Scientist: The target is archease from Anaerolineaceae, or possibly one domain of it: MNAKQGFREIDHTADAALRIWGETLPLLFQQAALGLYALAGVRTQAGEVGSQFIHLQGKDAESLLVNFLSELLFILNEDKILCQIDRLEIHENSLTGKLKQEKVLQIQKEIKAVTYHRLKITHNGSYYQTDLVLDV

The starting antibody Fv, numbered sequentially along each chain, is: VH: QVQLVQSGAEVRKPGASVKVSCKASGDSFSSSLISWVRQAPGQGLEWMGSIVPILDETAYAQKFQGRVTITADESTSTAYMELSSLRSEDTAIYYCARTRFLSGAMDSWGKGTLVTVSS VL: DIQMTQSPSTLSASIGDRVTITCRASEGIRNLLAWYQQKPGKAPKLLIYKASSLHSGAPSRFSGSGSGTDFTLTISSLQPDDFATYYCQQGKGDPFTFGGGTKLEIK

Co-folded model of the target and the binder:
């Protein structure tokens, strides 16, 4: 992994999985959000339709990531809104951010839930990394 | 709970600017969502904009875009709202309020600052 | 912008009455609806958030219901302290928008 941040789909027999990395924890969270939308095959109408501030807490970084992605998934399915991360700060398992909203035209694949299955965020001295399993 | 203390009443002429302050008591000002809402005499409530101090990020109602500037000073736990190019229809009480992130409910309000714009 | 239509604009009622005020959103807002009470010369006070959750310190005679686009504030037995103006507000996103208000008058 030579890029400073990114995501890619990895093989999983029953569900979908992503490998996600970033130089900082906020960058990893941002790549996780992009990966979620890419996996769902989301197509949007061009142009920002609004913005939203978000504040979430977790017991650890893994639960914060699940809470964050679950909120994005909820907004996607209930409101048909894709959230682009404009700003994100993470401090002591607390997340504060500003999201730009885009209207969703199509979702190709249903994602039912974000899971804790083997979720562990590690740091190798250069970047944070995790695998993420999504219930499809 | 959080208390919000606003600056005193202001009188201005058309074309001037006004800056209203909102000092928060208690913890967590920096990670709070602070909104500004105005109410013209005998009228309803109108959201103007919001700020999250730790992000230094704002959102503005389109009606006020370009005339309103919302800022925060974390060291004094104080939010500010500045409205420029004042008109007589800007005569109103200006409230600051703490807004809950997920619900959007405004659970604590300042007492309001009357701004009167008269020639 | 999400328009909030509140009715009635004025309501006359007697102490002890059951009072109902309605609020309609121009598009779905799930349960992200707040109710406020405002007395003359005072700031609004939060009564209900998330459509049906009673805010700390609000009297239990206040209740809220609804989801999607149609919402109701109910006062089960009207008290003298309840004569005020009531506003609904959607919390789904900016711009946050308010209903036009319902003035609750004695008689």

Colleague: Every structure and binding outcome here comes from a prediction model, not from measurement.

Scientist: The first round changes heavy I to P at position 54, L to I at 55, T to S at 58 and L to F at 102. What's the binding outcome?

Colleague: A large predicted reduction, with no reliable placement on the target. In the parent, heavy L55 in CDR-H2 nestles among target F53, R87, E89, T96 and G97, with a backbone hydrogen bond to R87. Heavy T58 makes another to target K98, while heavy I54 and L102 only graze the surface. Proline and a beta-branched isoleucine might distort CDR-H2, but these edits can't be judged separately.

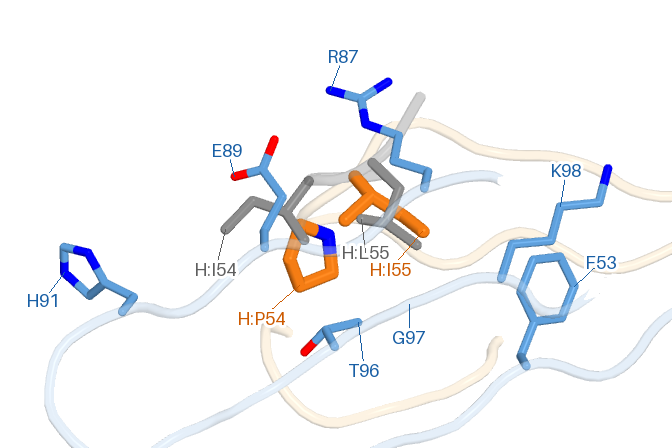
Heavy L55I and I54P near target F53, R87, H91 and T96, with old side chains gray, new ones orange and target residues blue. Throughout, dashed lines are the polar contacts of just the one model drawn; some don't hold up in repeat predictions, and the text doesn't count them.

Scientist: Could heavy L to F at position 55, alone, give a tighter hold?

Colleague: No, a far looser hold is predicted, and the complex becomes uncertain. Phenylalanine is hydrophobic too, but its rigid ring probably doesn't fit where leucine lies against the target's strands.

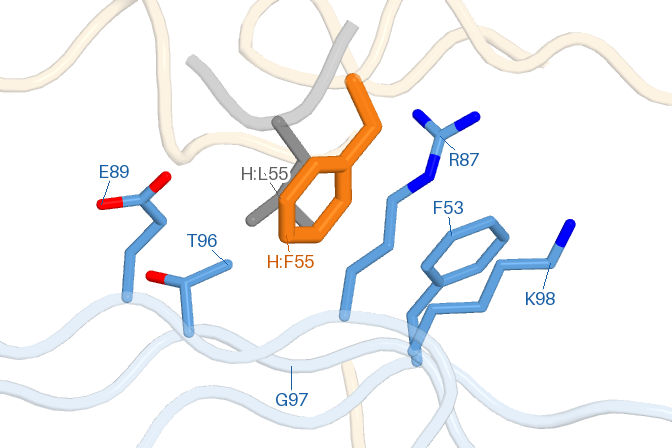
Heavy L55F beside target F53, R87, E89 and T96.

Scientist: Does heavy F to W at position 101, with light R to M at 30, hurt binding?

Colleague: Yes, it's predicted to hurt badly, leaving no dependable pose. Heavy F101 in CDR-H3 rests on target F53, I54, H55 and T96. Light R30 in CDR-L1 touches target F74 and E78 and forms a salt bridge with D79. Tryptophan may be too bulky, and methionine can't replace the charge. Either could be responsible.

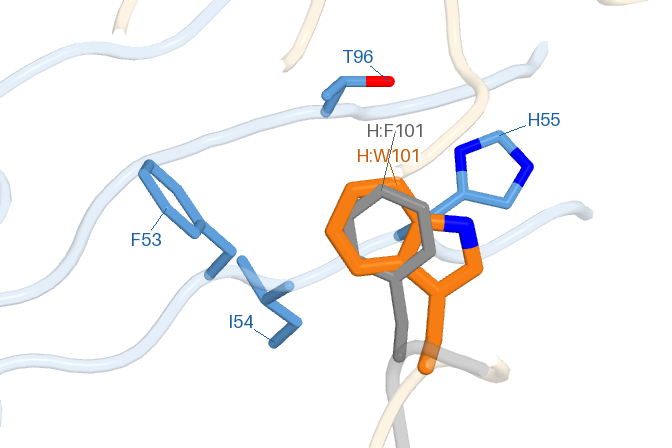
Heavy F101W beside target F53, I54, H55 and T96.

Scientist: Might heavy S to T at position 31 be expected to bind more poorly?

Colleague: No, it should bind better. Serine in CDR-H1 only brushes target H55 and T96, whereas threonine settles against H55. The extra methyl group plausibly improves the fit, although light D94 loses its hydrogen bond to the backbone of target S51. This becomes the parent.

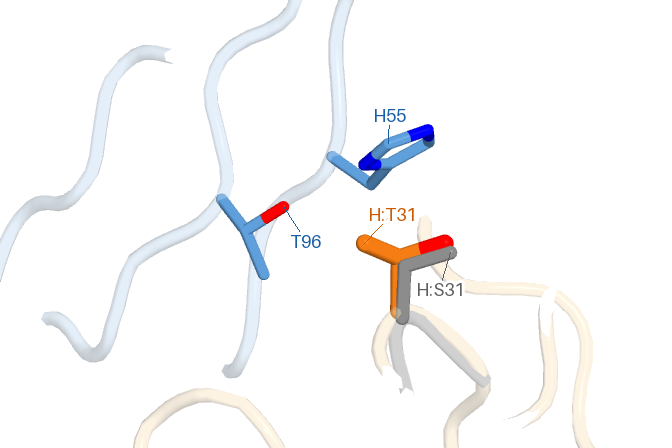
Heavy S31T beside target H55 and T96.

Scientist: What comes of heavy F to I at position 101?

Colleague: A large drop in predicted binding. Isoleucine still reaches target F53, I54 and H55, but contacts vanish elsewhere: heavy T58 with target K98, heavy A59 with target F53, and light D94's remaining hydrogen bond to target S51. A flat aromatic ring may help seat the whole antibody. The parent stays.

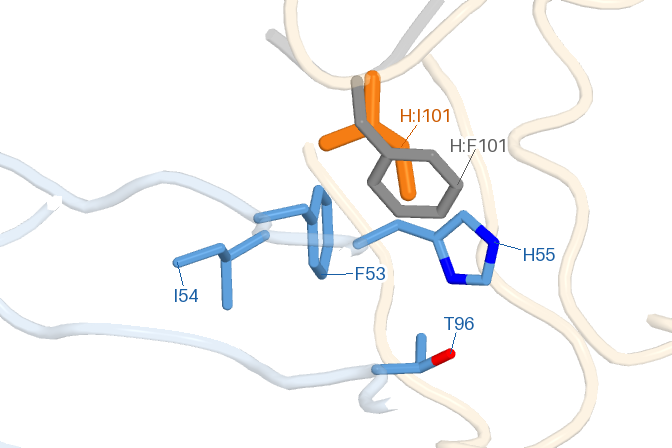
Heavy F101I beside target F53, I54, H55 and T96.

Scientist: Take heavy I to V at position 54 and T to D at 58, with light R to K at 30 and G to A at 93. Could they tighten the hold?

Colleague: No, the modelled hold is much looser. Heavy V54 still meets target T96, and heavy D58 keeps the backbone bond to target K98. Light K30 preserves the salt bridge to target D79 but gives up arginine's contact with F74 and E78. Light A93 loses glycine's faint touch on target S51. Heavy A59 also leaves target F53, and light K92 loses its salt bridge to target D79. These losses may add up, but no single cause is clear.

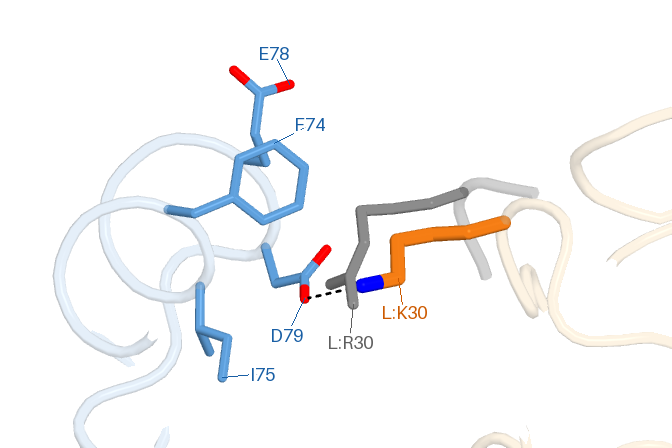
Light R30K beside target F74, E78 and D79.

Scientist: Does it hurt to change heavy T to I at position 31, L to Y at 33, A to L at 59 and F to Y at 101?

Colleague: No, it's predicted to help. Heavy I31 stays against target H55, heavy Y33 against target F53, and heavy Y101 against target F53, I54 and H55. Heavy L59 extends beyond alanine's contact with target F53 to reach S51. Light D94 gains contact with target G50 and shifts its hydrogen bond to the S51 backbone. Fuller coverage of this strand may explain the gain, but the credit is shared. All four edits enter the parent.

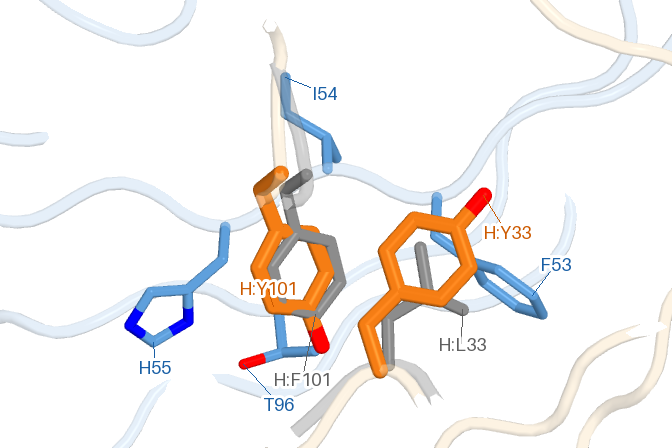
Heavy F101Y and L33Y beside target F53, I54, H55 and T96.

Scientist: Should we expect poorer binding from heavy Y back to L at position 33, plus light D to Y at 94?

Colleague: No, better binding is expected. Heavy L33 touches target F53, as tyrosine does. In CDR-L3, light Y94 trades aspartate's contact with target G50 and its hydrogen bond to S51 for contact with Q52. Heavy L59 now reaches target K98 too. The broad ring may suit this spot, though neither edit is tested alone. Both carry forward.

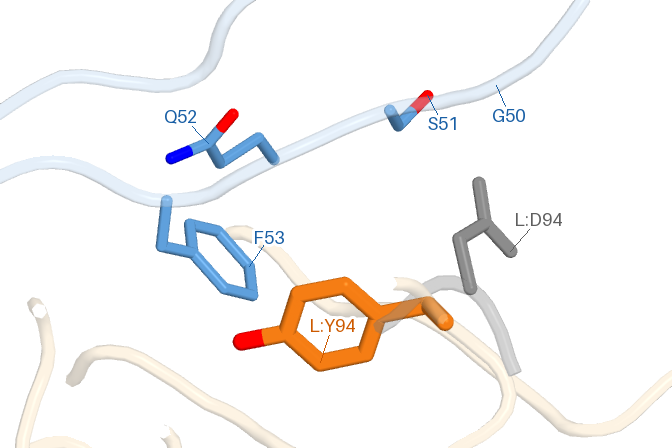
Light D94Y beside target G50, S51, Q52 and F53.

Scientist: What's the outcome of heavy L to G at position 33, L to A at 55 and L to I at 59, with light Y to R at 94?

Colleague: Predicted binding falls sharply, and no convincing complex forms. All three heavy leucines touch target F53 in the parent. Glycine and alanine remove much of that nonpolar surface, a likely cost, though the reshaped heavy 59 and the loss of light Y94's ring beside target Q52 may also matter.

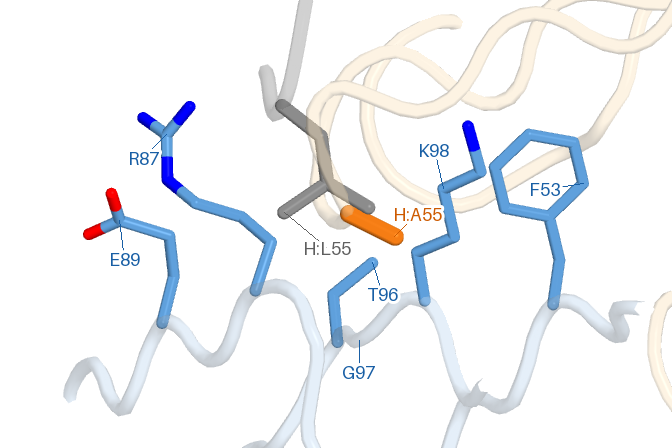
Heavy L55A, overlaid on the parent's pose, near target F53, R87, E89 and T96.

Scientist: Could heavy L to V at position 33, L to I at 55 and L to M at 59, with light Y to L at 94, grip more tightly?

Colleague: No, the predicted grip is far weaker, without a trustworthy pose. The side chains around target F53 stay hydrophobic, which suggests that shape matters too. Heavy L55 is again replaced, but so is the tyrosine against target Q52, and blame can't be assigned.

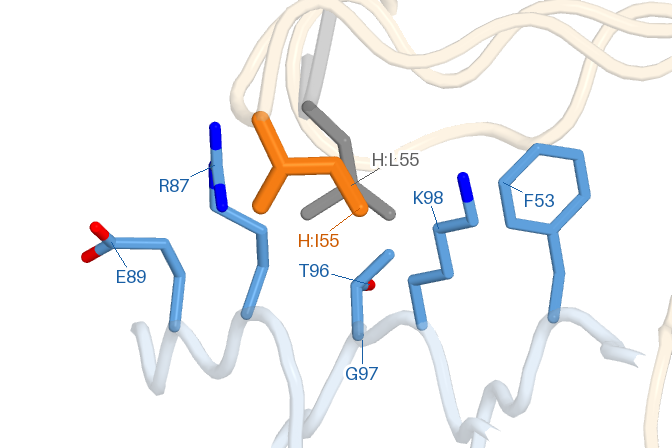
Heavy L55I beside target F53, R87, E89 and T96.

Scientist: Does heavy L to A at position 59 hurt binding?

Colleague: Yes, the prediction is worse. Leucine spans target S51, F53 and K98, while alanine only skims S51 and F53. Light Y94 shifts from target Q52 onto S51 and F53, apparently without compensating. This isolates a benefit of leucine, probably its reach, and the parent keeps it.

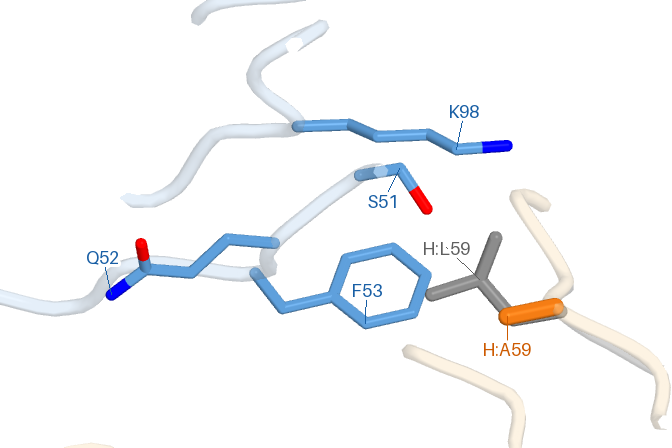
Heavy L59A beside target S51, F53 and K98.

Scientist: Might binding be poorer with heavy I to H at position 54 and E to Q at 57, plus light R to Y at 30 and Y to Q at 94?

Colleague: Yes, much poorer binding is expected, with no settled placement. Heavy E57 lies against target F53 and R87 and pairs with K98. Glutamine removes a possible repulsion from target D86, but also that salt bridge. Light Y30 likewise can't form one with target D79. The lost charges are plausible causes, alongside changes to heavy I54 on target T96 and light Y94 on target Q52.

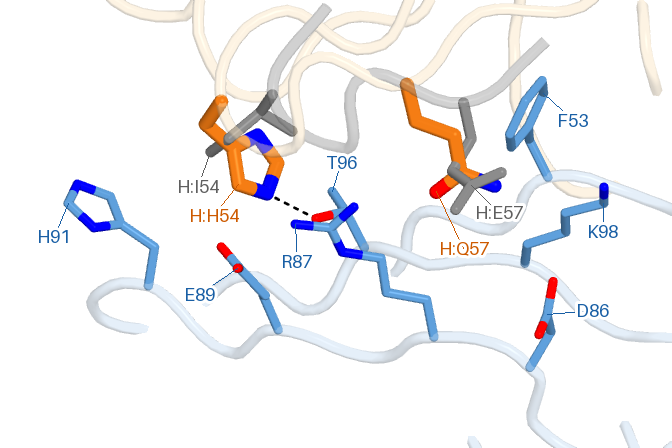
Heavy E57Q and I54H near target D86, R87, T96 and K98.

Scientist: How does binding respond to heavy L to N at position 59 and light Y to L at 94?

Colleague: With a large predicted reduction. Heavy N59 hydrogen-bonds to target S51 and still touches F53, but loses K98. Light L94 leaves target Q52 for S51 and F53, adding a backbone-to-backbone bond with S51. Light K92 still touches target D79 but loses the salt bridge. The new hydrogen bonds apparently don't repay these losses.

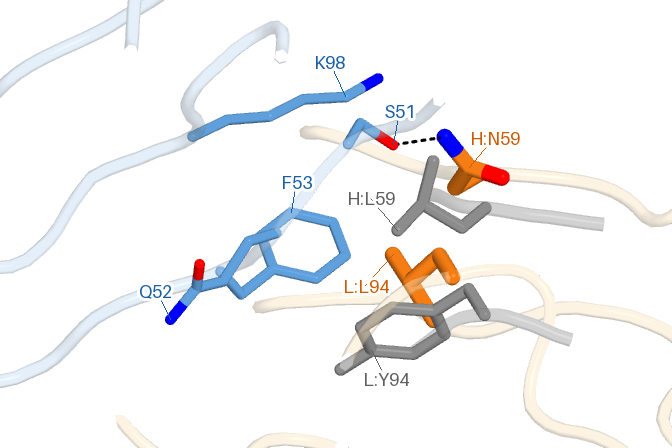
Heavy L59N and light Y94L beside target S51, Q52, F53 and K98.

Scientist: Could heavy Y to S at position 101, with light K to D at 92, strengthen the hold?

Colleague: No, the computed hold is much weaker, and the pose is uncertain. Serine removes the ring lying against target F53, I54 and H55. Aspartate replaces lysine's attraction to target D79 with a like charge. Both could plausibly contribute.

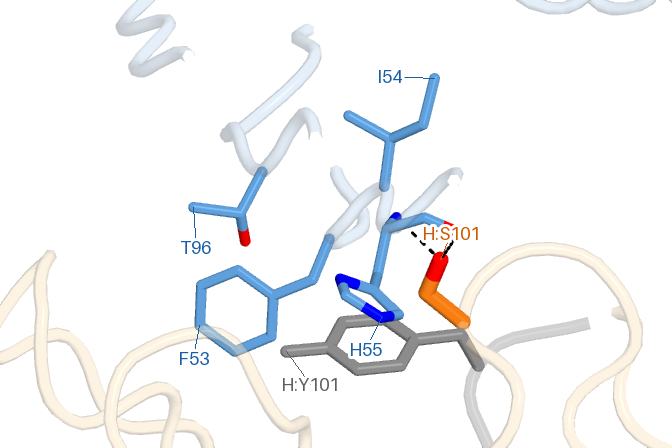
Heavy Y101S beside target F53, I54, H55 and T96.

Scientist: Which design comes out best?

Colleague: The parent from round eight, with heavy I31, L59 and Y101 and light Y94. It has a confidently modelled interface and is predicted to bind far better than the start: VH: QVQLVQSGAEVRKPGASVKVSCKASGDSFSISLISWVRQAPGQGLEWMGSIVPILDETLYAQKFQGRVTITADESTSTAYMELSSLRSEDTAIYYCARTRYLSGAMDSWGKGTLVTVSS VL: DIQMTQSPSTLSASIGDRVTITCRASEGIRNLLAWYQQKPGKAPKLLIYKASSLHSGAPSRFSGSGSGTDFTLTISSLQPDDFATYYCQQGKGYPFTFGGGTKLEIK

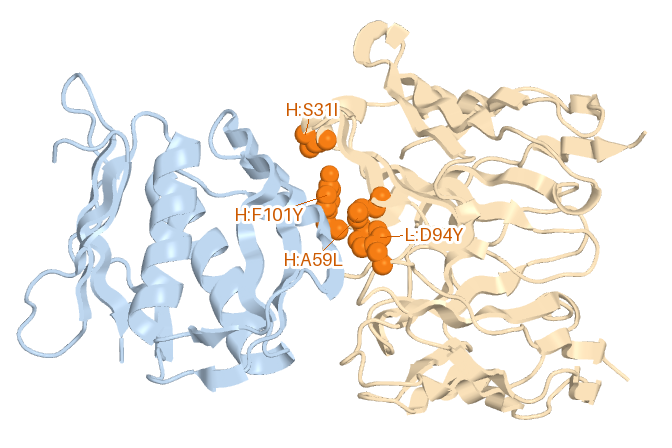
The final complex, with the target pale blue, the binder pale orange and side chains differing from the start as orange spheres.

Scientist: So what does this target want from a binder?

Colleague: The predictions favor close nonpolar contact around target F53, supplied by heavy L33, V52, L55, L59 and Y101. Single edits support leucine at heavy 55 and 59, an aromatic ring at heavy 101, and something larger than serine at heavy 31, against target H55. Tyrosine at light 94 accompanies a gain, though never alone.

Around that core, the favored designs keep CDR-H2's backbone bonds to target R87 and K98, acidic heavy E57 facing target K98, and basic light R30 and K92 facing target D79. The case for those charges rests on combined edits. The predictions argue against shrinking or reshaping the core leucines, dropping the ring at heavy 101, removing those charges, or trading nonpolar contact for extra hydrogen bonds.